The binder, a nanobody, covers a mostly helical patch of 4-oxalocrotonate tautomerase, where small and nonpolar side chains lie among glutamates and a lysine. All structures and outcomes here come from computational prediction, and none from experiment.

Target: MPHVIVKMIEGRSEEQKQALTAEVTKAVMTALGSAESSVSVAIQDFPRDAWTDKVYVPDIQGQPELVYKKPGYDPFK

Starting binder: QVQLQESGGGLVQAGGSLRLSCAASGSSISGAIVGWYRQAPGKQREFVAISLESMIAYAGSVKGRFTISRDNAKNTVYLQMNSLEPEDTAVYYCNVFLDTRDYWGQGTQVTVSA

The two are predicted to dock like this:
Amino acid sequence: MPHVIVKMIEGRSEEQKQALTAEVTKAVMTALGSAESSVSVAIQDFPRDAWTDKVYVPDIQGQPELVYKKPGYDPFK
Amino acid sequence: QVQLQESGGGLVQAGGSLRLSCAASGSSISGAIVGWYRQAPGKQREFVAISLESMIAYAGSVKGRFTISRDNAKNTVYLQMNSLEPEDTAVYYCNVFLDTRDYWGQGTQVTVSA
């Protein structure tokens, strides 16, 4: 049962979030062969000034073995 | 295995309406994910509407004006387009996702004149 958490900087509209949810659901069904009912999607907003401390450090820098696609940015450069 | 034929495009004045149809053959679209995308000249193909079993989503630029629907008995997907604007001018493509595969139509031209 795939559960997708999208963490993003705040400011996206509800329309954008709903469109993102539909496309992510379809992508998981395509790649994994999952039933639609088995897929859940959560969207979590962060203020821009919290991104490095709340997301980048703990999730991207701190868990490199889980990162299948690295960001093209580095907030410490 | 699935073939898609779009129809219903054409020339319409701003404020007008069109109904696009996408007739599927080769397999039933029951249980399929269906959608509409569009491409204006010189631009990338963009999302318009998608229908899953649990939700329907629209691009913000068309929400409230466009409605996706389907008739599984006729094996057909529809896009009702109301309050058309010149910015809606594009080739519209039907998309059906079935059995882990995407199928695309050849597209139908929609032109909205001022």

Numbering is sequential along each chain, not by an antibody scheme. The binder meets the target through its framework and its loops CDR1, CDR2 and CDR3. Each variant changes binder residues in the incumbent, the leading design at that point, and is compared with it.

## Variant 1: E53G/Y58N/D102N

In CDR2, Glu53 makes a backbone hydrogen bond to the like-charged target Glu36, and Tyr58 grazes target Glu15. In CDR3, Asp102 forms a salt bridge with target Lys26. The variant comes out behind in the prediction, with no reliable placement. Losing the bridge or loosening CDR2 with glycine may outweigh any relief of repulsion.

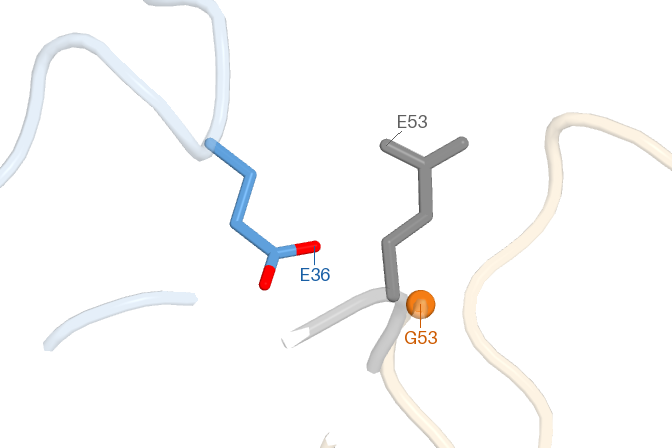
E53G beside target Glu36, overlaid on the incumbent's pose, with the old side chain gray, the new residue orange and the target blue. Here and below, any dashes link polar atoms that lie close in one sampled model; some don't hold up in repeat predictions, and the text doesn't count them.

## Variant 2: E53D/S54E/N95R

Binder Glu53 and Ser54 hydrogen bond to target Glu36, and Asn95 of CDR3 to target Lys26. The changes are computed to be unfavorable, and the pose is uncertain. Like charges may be responsible, with acids beside Glu36 and arginine beside Lys26.

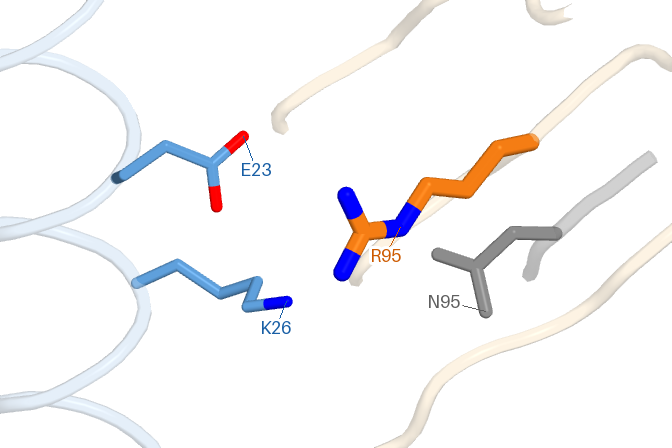
N95R with target Glu23 and Lys26.

## Variant 3: L52M/E53N/T100A

Leu52 of CDR2 rests on target Ala22, Thr25 and Glu36, Glu53 lies near Glu36, and Thr100 of CDR3 brushes target Thr30. The set is predicted to stabilize the complex and becomes the incumbent. Met52 keeps leucine's partners, Ala100 lightly touches target Met29 and Thr30, and Asn53 retains the backbone bond without the charge. Less repulsion is a plausible reason, though no change is isolated.

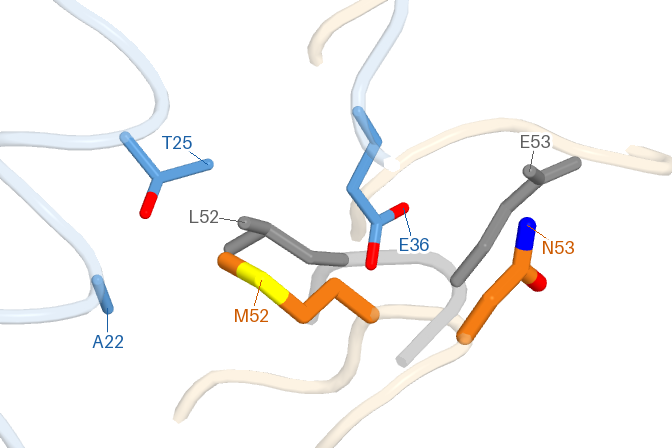
L52M/E53N with target Ala22, Thr25 and Glu36.

## Variant 4: I50Q/Y58I/A59K

In CDR2, Ile50 sits against target Ala22, Tyr58 skims target Glu15, and Ala59 has no lasting contact. This variant falls far behind in the prediction and cannot be placed reliably. Polar glutamine may be a poor partner for the alanine's methyl group.

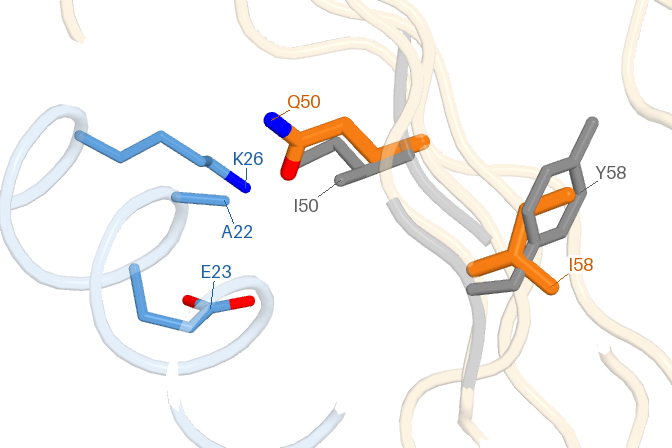
I50Q/Y58I overlaid on the incumbent's pose, with target Ala22, Glu23 and Lys26.

## Variant 5: F97L/D102Q

In CDR3, Phe97 lies across target Lys26 and Met29, while Asp102 bridges to Lys26. The pair is computed to be favorable and is carried forward. Leu97 covers the same residues plus target Thr30, which Gln102 also meets. The salt bridge goes, but binder Tyr37 gains a hydrogen bond to Lys26 and rests against target Glu23. The smaller leucine may let this face settle closer.

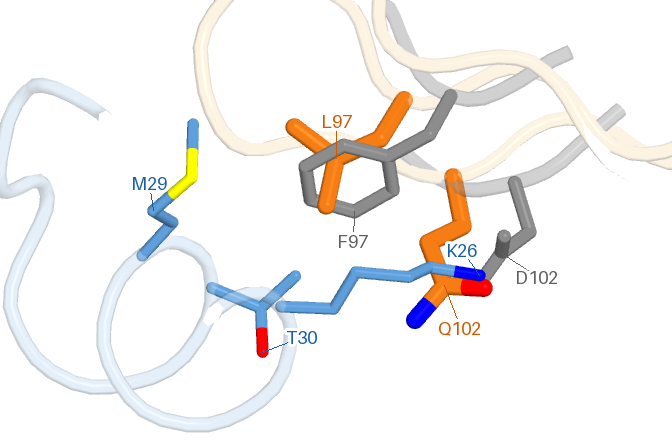
F97L/D102Q with target Lys26, Met29 and Thr30.

## Variant 6: S54N/Y58R/N95W

Binder Ser54 and Asn95 hydrogen bond to target Glu36 and Lys26 respectively, and Tyr58 just reaches Glu15. The prediction rates these changes very harmful and yields no trustworthy pose. Tryptophan probably crowds Lys26 while removing its hydrogen bond acceptor.

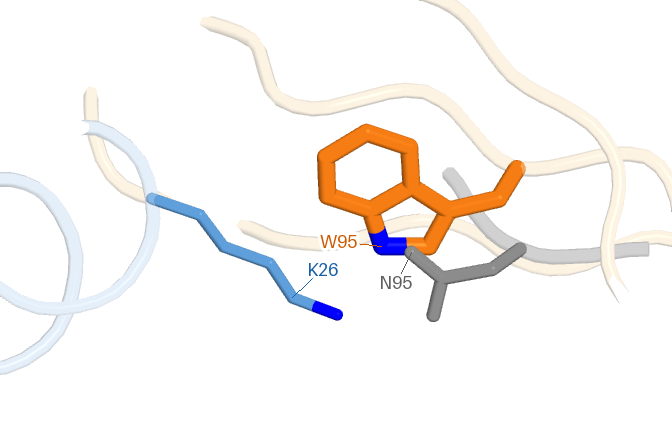
N95W with target Lys26.

## Variant 7: N53H/A57P/A100N

Binder Asn53 bonds through its backbone to target Glu36, Ala57 of CDR2 contacts Gln18, and Ala100 grazes Met29, Thr30 and Gly33. The variant comes out ahead in the prediction and takes over as incumbent.

His53 and Pro57 keep the backbone bond and the Gln18 contact. Asn100 hydrogen bonds to the backbone of target Met29 and Ser34 and lies against Met29 and Gly33. Binder Ile33 gains contact with Glu36, while Ser54 loses a hydrogen bond to it and Met55 leaves target Ala22. The gain may come from asparagine's amide pairing with exposed backbone where the helix ends.

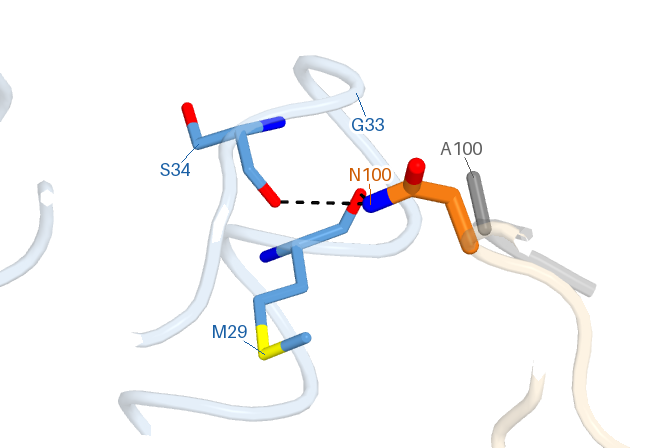
A100N with target Met29, Gly33 and Ser34.

## Variant 8: S54T/M55Y/P57L

In CDR2, Ser54 makes a backbone bond to target Glu36, Met55 covers Gln18 and Thr21, and Pro57 meets Gln18. These changes are predicted to destabilize the complex greatly. Thr54 and Tyr55 only brush Glu36 and Ala22 respectively. Leu57 adds target Ala19 and His53 engages Glu36 further, but binder Ile33 loses Glu36 and framework Lys63 loses its salt bridge to target Glu15. The bulkier side chains seem to shift the binder on the helix.

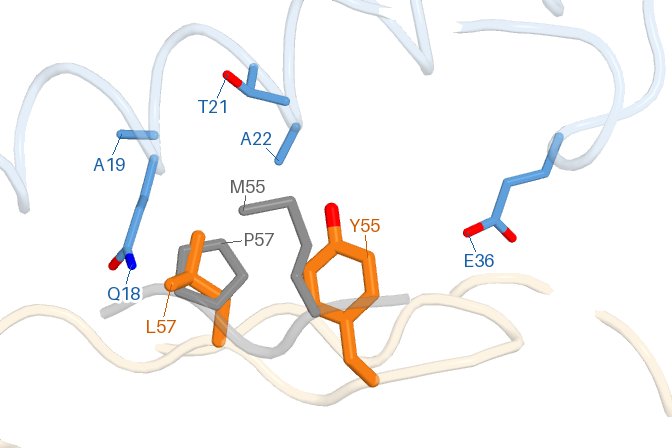
P57L/M55Y with target Gln18, Ala19, Thr21, Ala22 and Glu36.

## Variant 9: I50V/N95D

Binder Ile50 now leans on target Lys26, to which Asn95 hydrogen bonds. Predicted to be helpful, both changes join the incumbent. Val50 sits on target Ala22, Asp95 forms a salt bridge with Lys26, and framework Phe47 gains contact with target Glu23. Aspartate likely helps by adding a complementary charge in asparagine's shape, though valine may share the credit.

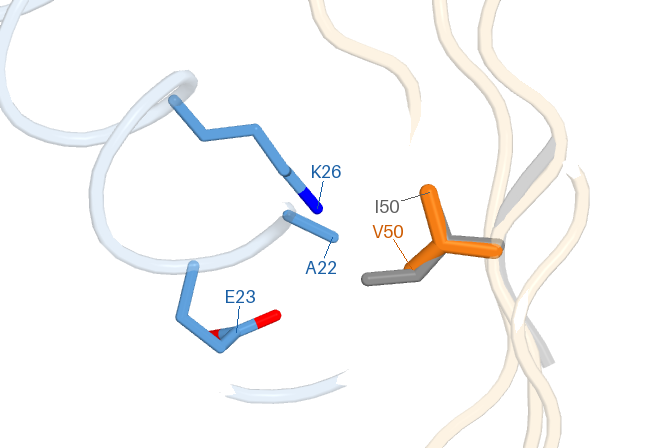
I50V with target Ala22, Glu23 and Lys26.

## Variant 10: P57K/Y58Q/N100H

Binder Pro57 contacts target Gln18, Tyr58 skims Glu15, and Asn100 bonds to the backbone of Met29 and Ser34. The set is computed to be highly unfavorable, leaving the pose unresolved. A histidine ring may be unable to reproduce the amide's bonding geometry.

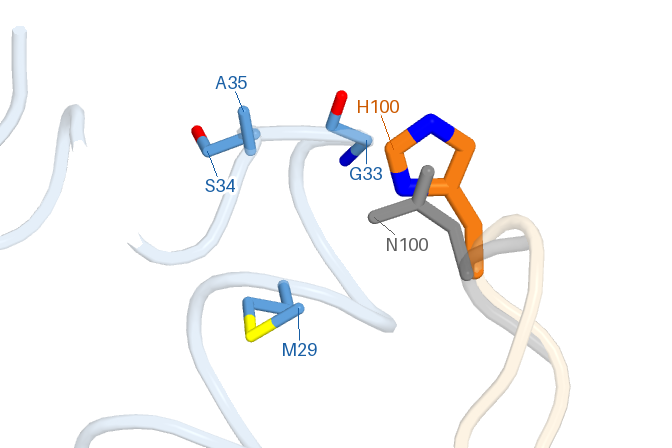
N100H with target Met29, Gly33, Ser34 and Ala35.

## Variant 11: M52Y/S54Y/Y58N

Binder Met52 spans target Ala22, Thr25 and Glu36, while Ser54 and Tyr58 lightly touch Glu36 and Glu15 respectively. The prediction puts the variant far behind, without a dependable placement. The new aromatic rings may be too bulky for the space between CDR2 and the target.

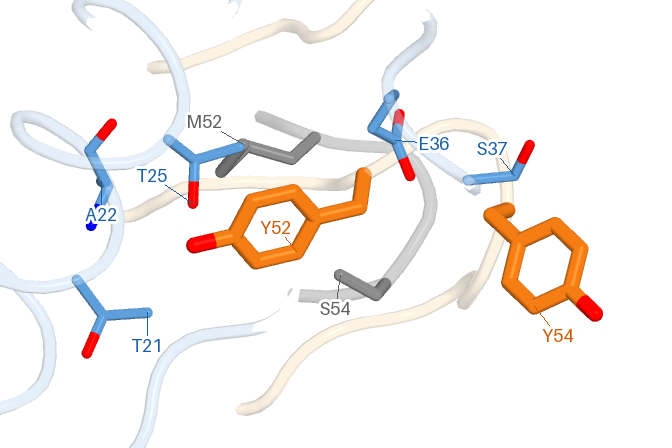
M52Y/S54Y with target Thr21, Ala22, Thr25, Glu36 and Ser37.

## Variant 12: H53N/D99S

Binder His53 holds the backbone bond to target Glu36, and Asp99 of CDR3 has no persistent contact. The pair is predicted to be harmful. Asn53 keeps that bond and adds further hydrogen bonding and packing with Glu36, while Ser99 stays clear of the target. The contacts do not explain this result.

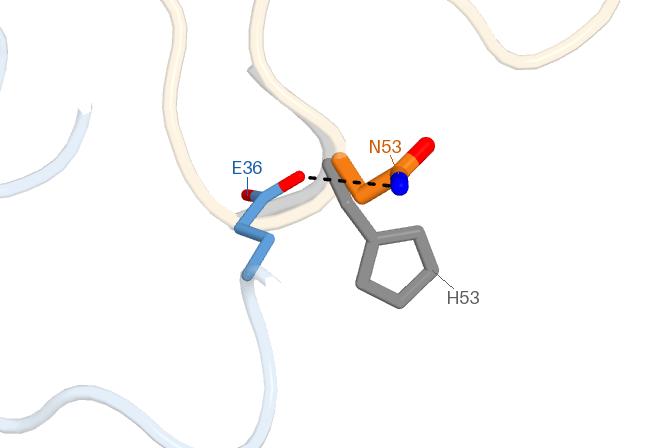
H53N with target Glu36.

## Variant 13: H53A/D95W/N100W

Binder His53 bonds to target Glu36, Asp95 bridges to Lys26, and Asn100 bonds to the backbone of Met29 and Ser34. A large destabilization is predicted, and no clear pose emerges. The tryptophans probably crowd sites suited to compact polar groups, and the salt bridge cannot survive.

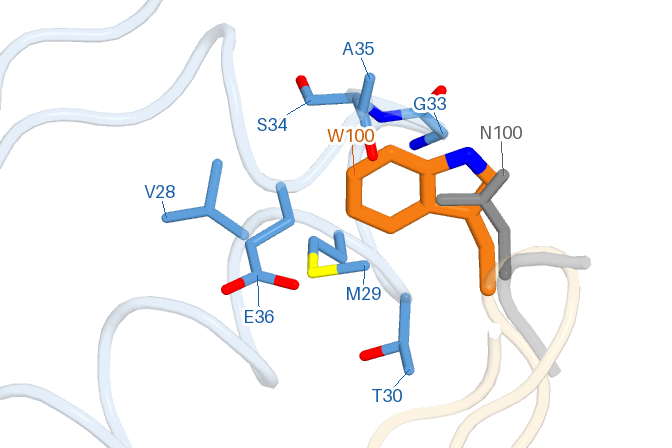
N100W overlaid on the incumbent's pose, with target Val28, Met29, Thr30 and Gly33 through Glu36.

## Variant 14: I33Y/V50H

Ile33 of CDR1 nestles against target Lys26, Met29 and Glu36, and Val50 against Ala22. The changes are computed to be strongly unfavorable, with the binder's position uncertain. Rings likely fit poorly where compact aliphatic groups meet the middle of the patch.

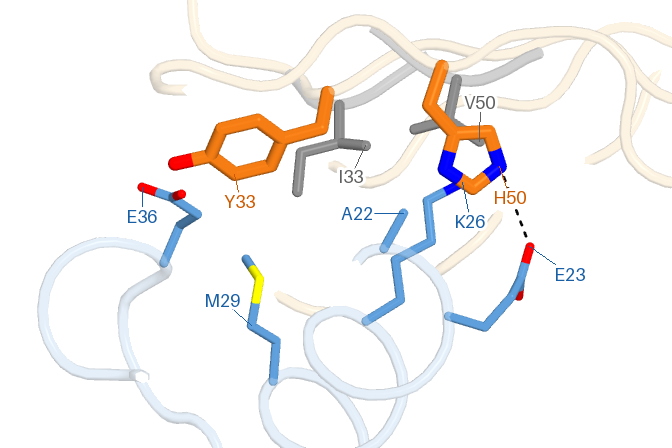
I33Y/V50H with target Ala22, Glu23, Lys26, Met29 and Glu36.

## Variant 15: I33P/P57N

Binder Ile33 contacts target Lys26, Met29 and Glu36, and Pro57 rests on Gln18. This pair ends up far behind in the prediction and lacks a credible pose. Proline at 33 may distort the strand and shorten the side chain's reach, while removing it at 57 may loosen CDR2.

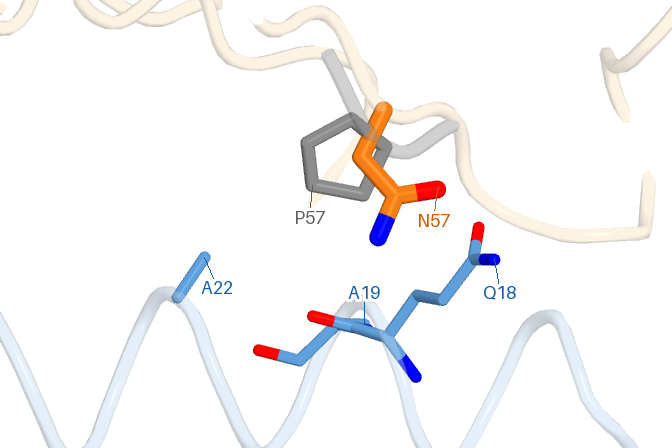
P57N overlaid on the incumbent's pose, with target Gln18, Ala19 and Ala22.

## Variant 16: H53D/L97W/Q102D

Binder His53 bonds to target Glu36, Leu97 covers Lys26, Met29 and Thr30, and Gln102 now only grazes Lys26. The combination is predicted to be very harmful, and its placement is unreliable. Asp53 restores an acid beside Glu36, and tryptophan may overfill a site that tolerated phenylalanine.

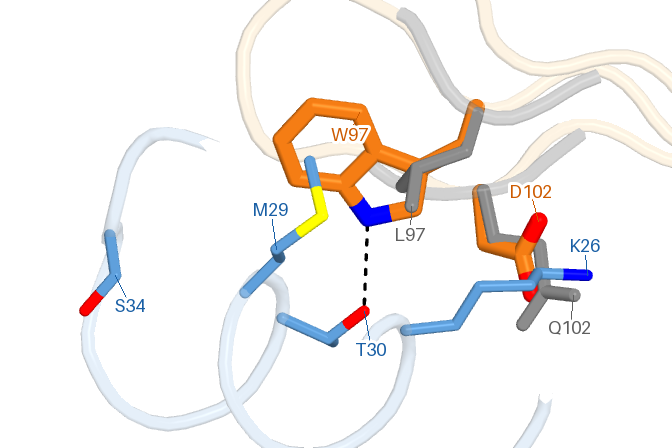
L97W/Q102D with target Lys26, Met29, Thr30 and Ser34.

## Variant 17: N100V/Q102E

Binder Asn100 bonds to the backbone of target Met29 and Ser34, and Gln102 brushes Lys26. In the prediction, the variant comes out behind. Val100 keeps only the contact with target Gly33, and Glu102 forms a salt bridge with Lys26. That lysine already pairs with Asp95, so another bridge may not repay the lost hydrogen bonds.

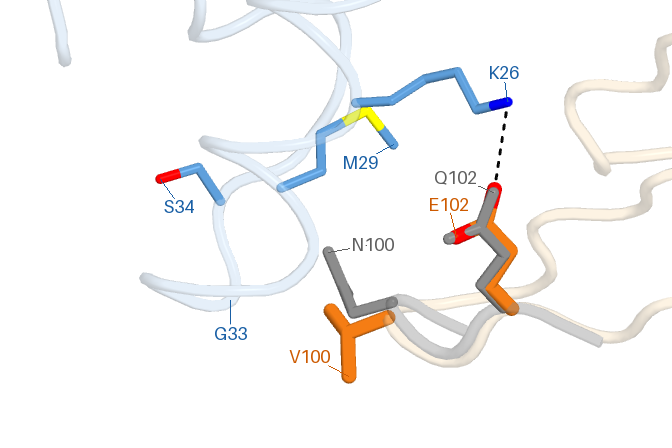
N100V/Q102E with target Lys26, Met29, Gly33 and Ser34.

## Variant 18: V50D/M52V/L97G

Binder Val50 and Met52 flank target Ala22, with Met52 extending to Thr25 and Glu36, and Leu97 lies over Lys26, Met29 and Thr30. The set is predicted to destabilize the complex severely, and the pose is left in doubt. Shorter side chains probably leave gaps, while Asp50 brings a charge near target Glu23.

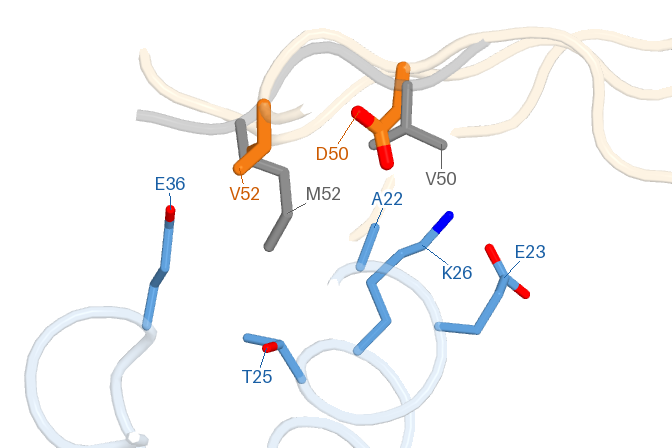
M52V/V50D overlaid on the incumbent's pose, with target Ala22, Glu23, Thr25, Lys26 and Glu36.

## Variant 19: I33Y/M55H/Y58N

Binder Ile33 meets target Lys26, Met29 and Glu36, Met55 covers Gln18 and Thr21, and Tyr58 skims Glu15. The computed effect is very unfavorable, with no settled pose. Rings again replace nonaromatic side chains and may disturb their fit, although the loss of Tyr58 could also matter.

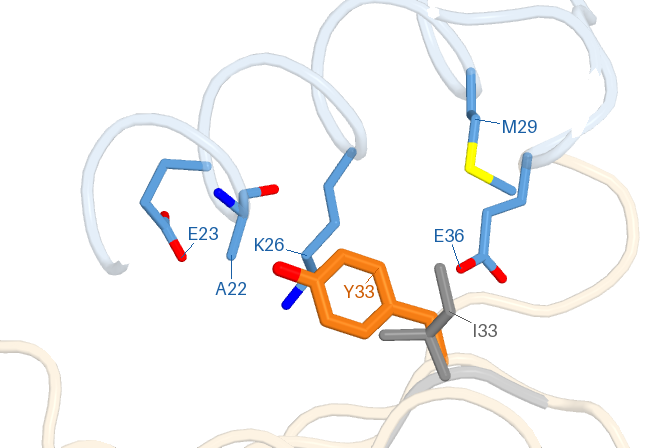
I33Y overlaid on the incumbent's pose, with target Ala22, Glu23, Lys26, Met29 and Glu36.

## What the target wants

Variant 9 is the best overall, carrying I50V/L52M/E53H/A57P/N95D/F97L/T100N/D102Q relative to the start. It comes out far ahead of the starting binder in the prediction, with a moderately confident interface.

Final binder: QVQLQESGGGLVQAGGSLRLSCAASGSSISGAIVGWYRQAPGKQREFVAVSMHSMIPYAGSVKGRFTISRDNAKNTVYLQMNSLEPEDTAVYYCDVLLDNRQYWGQGTQVTVSA

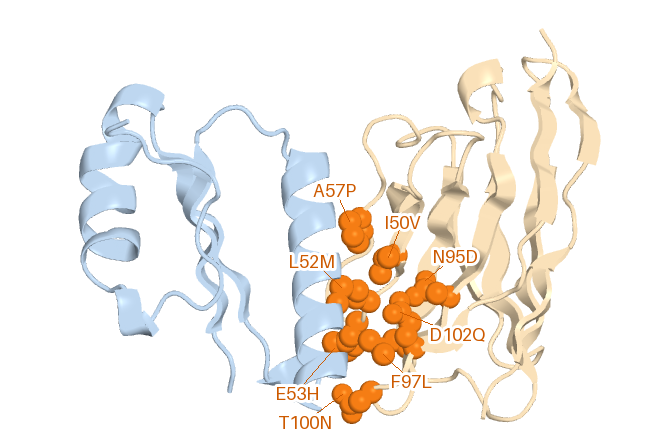
The final complex, with the target pale blue, the binder pale orange and side chains that differ from the start as orange spheres.

The predictions favor nonpolar, nonaromatic side chains along the target helix: binder Val50 and Met52 around Ala22, Met55 and Pro57 at Gln18, and Ile33 and Leu97 over Lys26 and Met29. Around these they favor matched polar groups: Asp95 for target Lys26, Asn100 for the backbone of Met29 and Ser34, and a nonacidic residue, here histidine, at 53 beside Glu36. In the framework, Tyr37 bonds to target Glu23 and Lys26, Phe47 covers Ala19 and Glu23, and Lys63 pairs with Glu15.

The predictions disfavor acids near target Glu36, a positive charge facing Lys26, and new aromatic bulk at binder positions 33, 50, 52, 54, 55, 95, 97 and 100. Every variant replacing binder Tyr58 also falls behind, despite its faint contact. Because changes always come in groups, each of these preferences is an inference.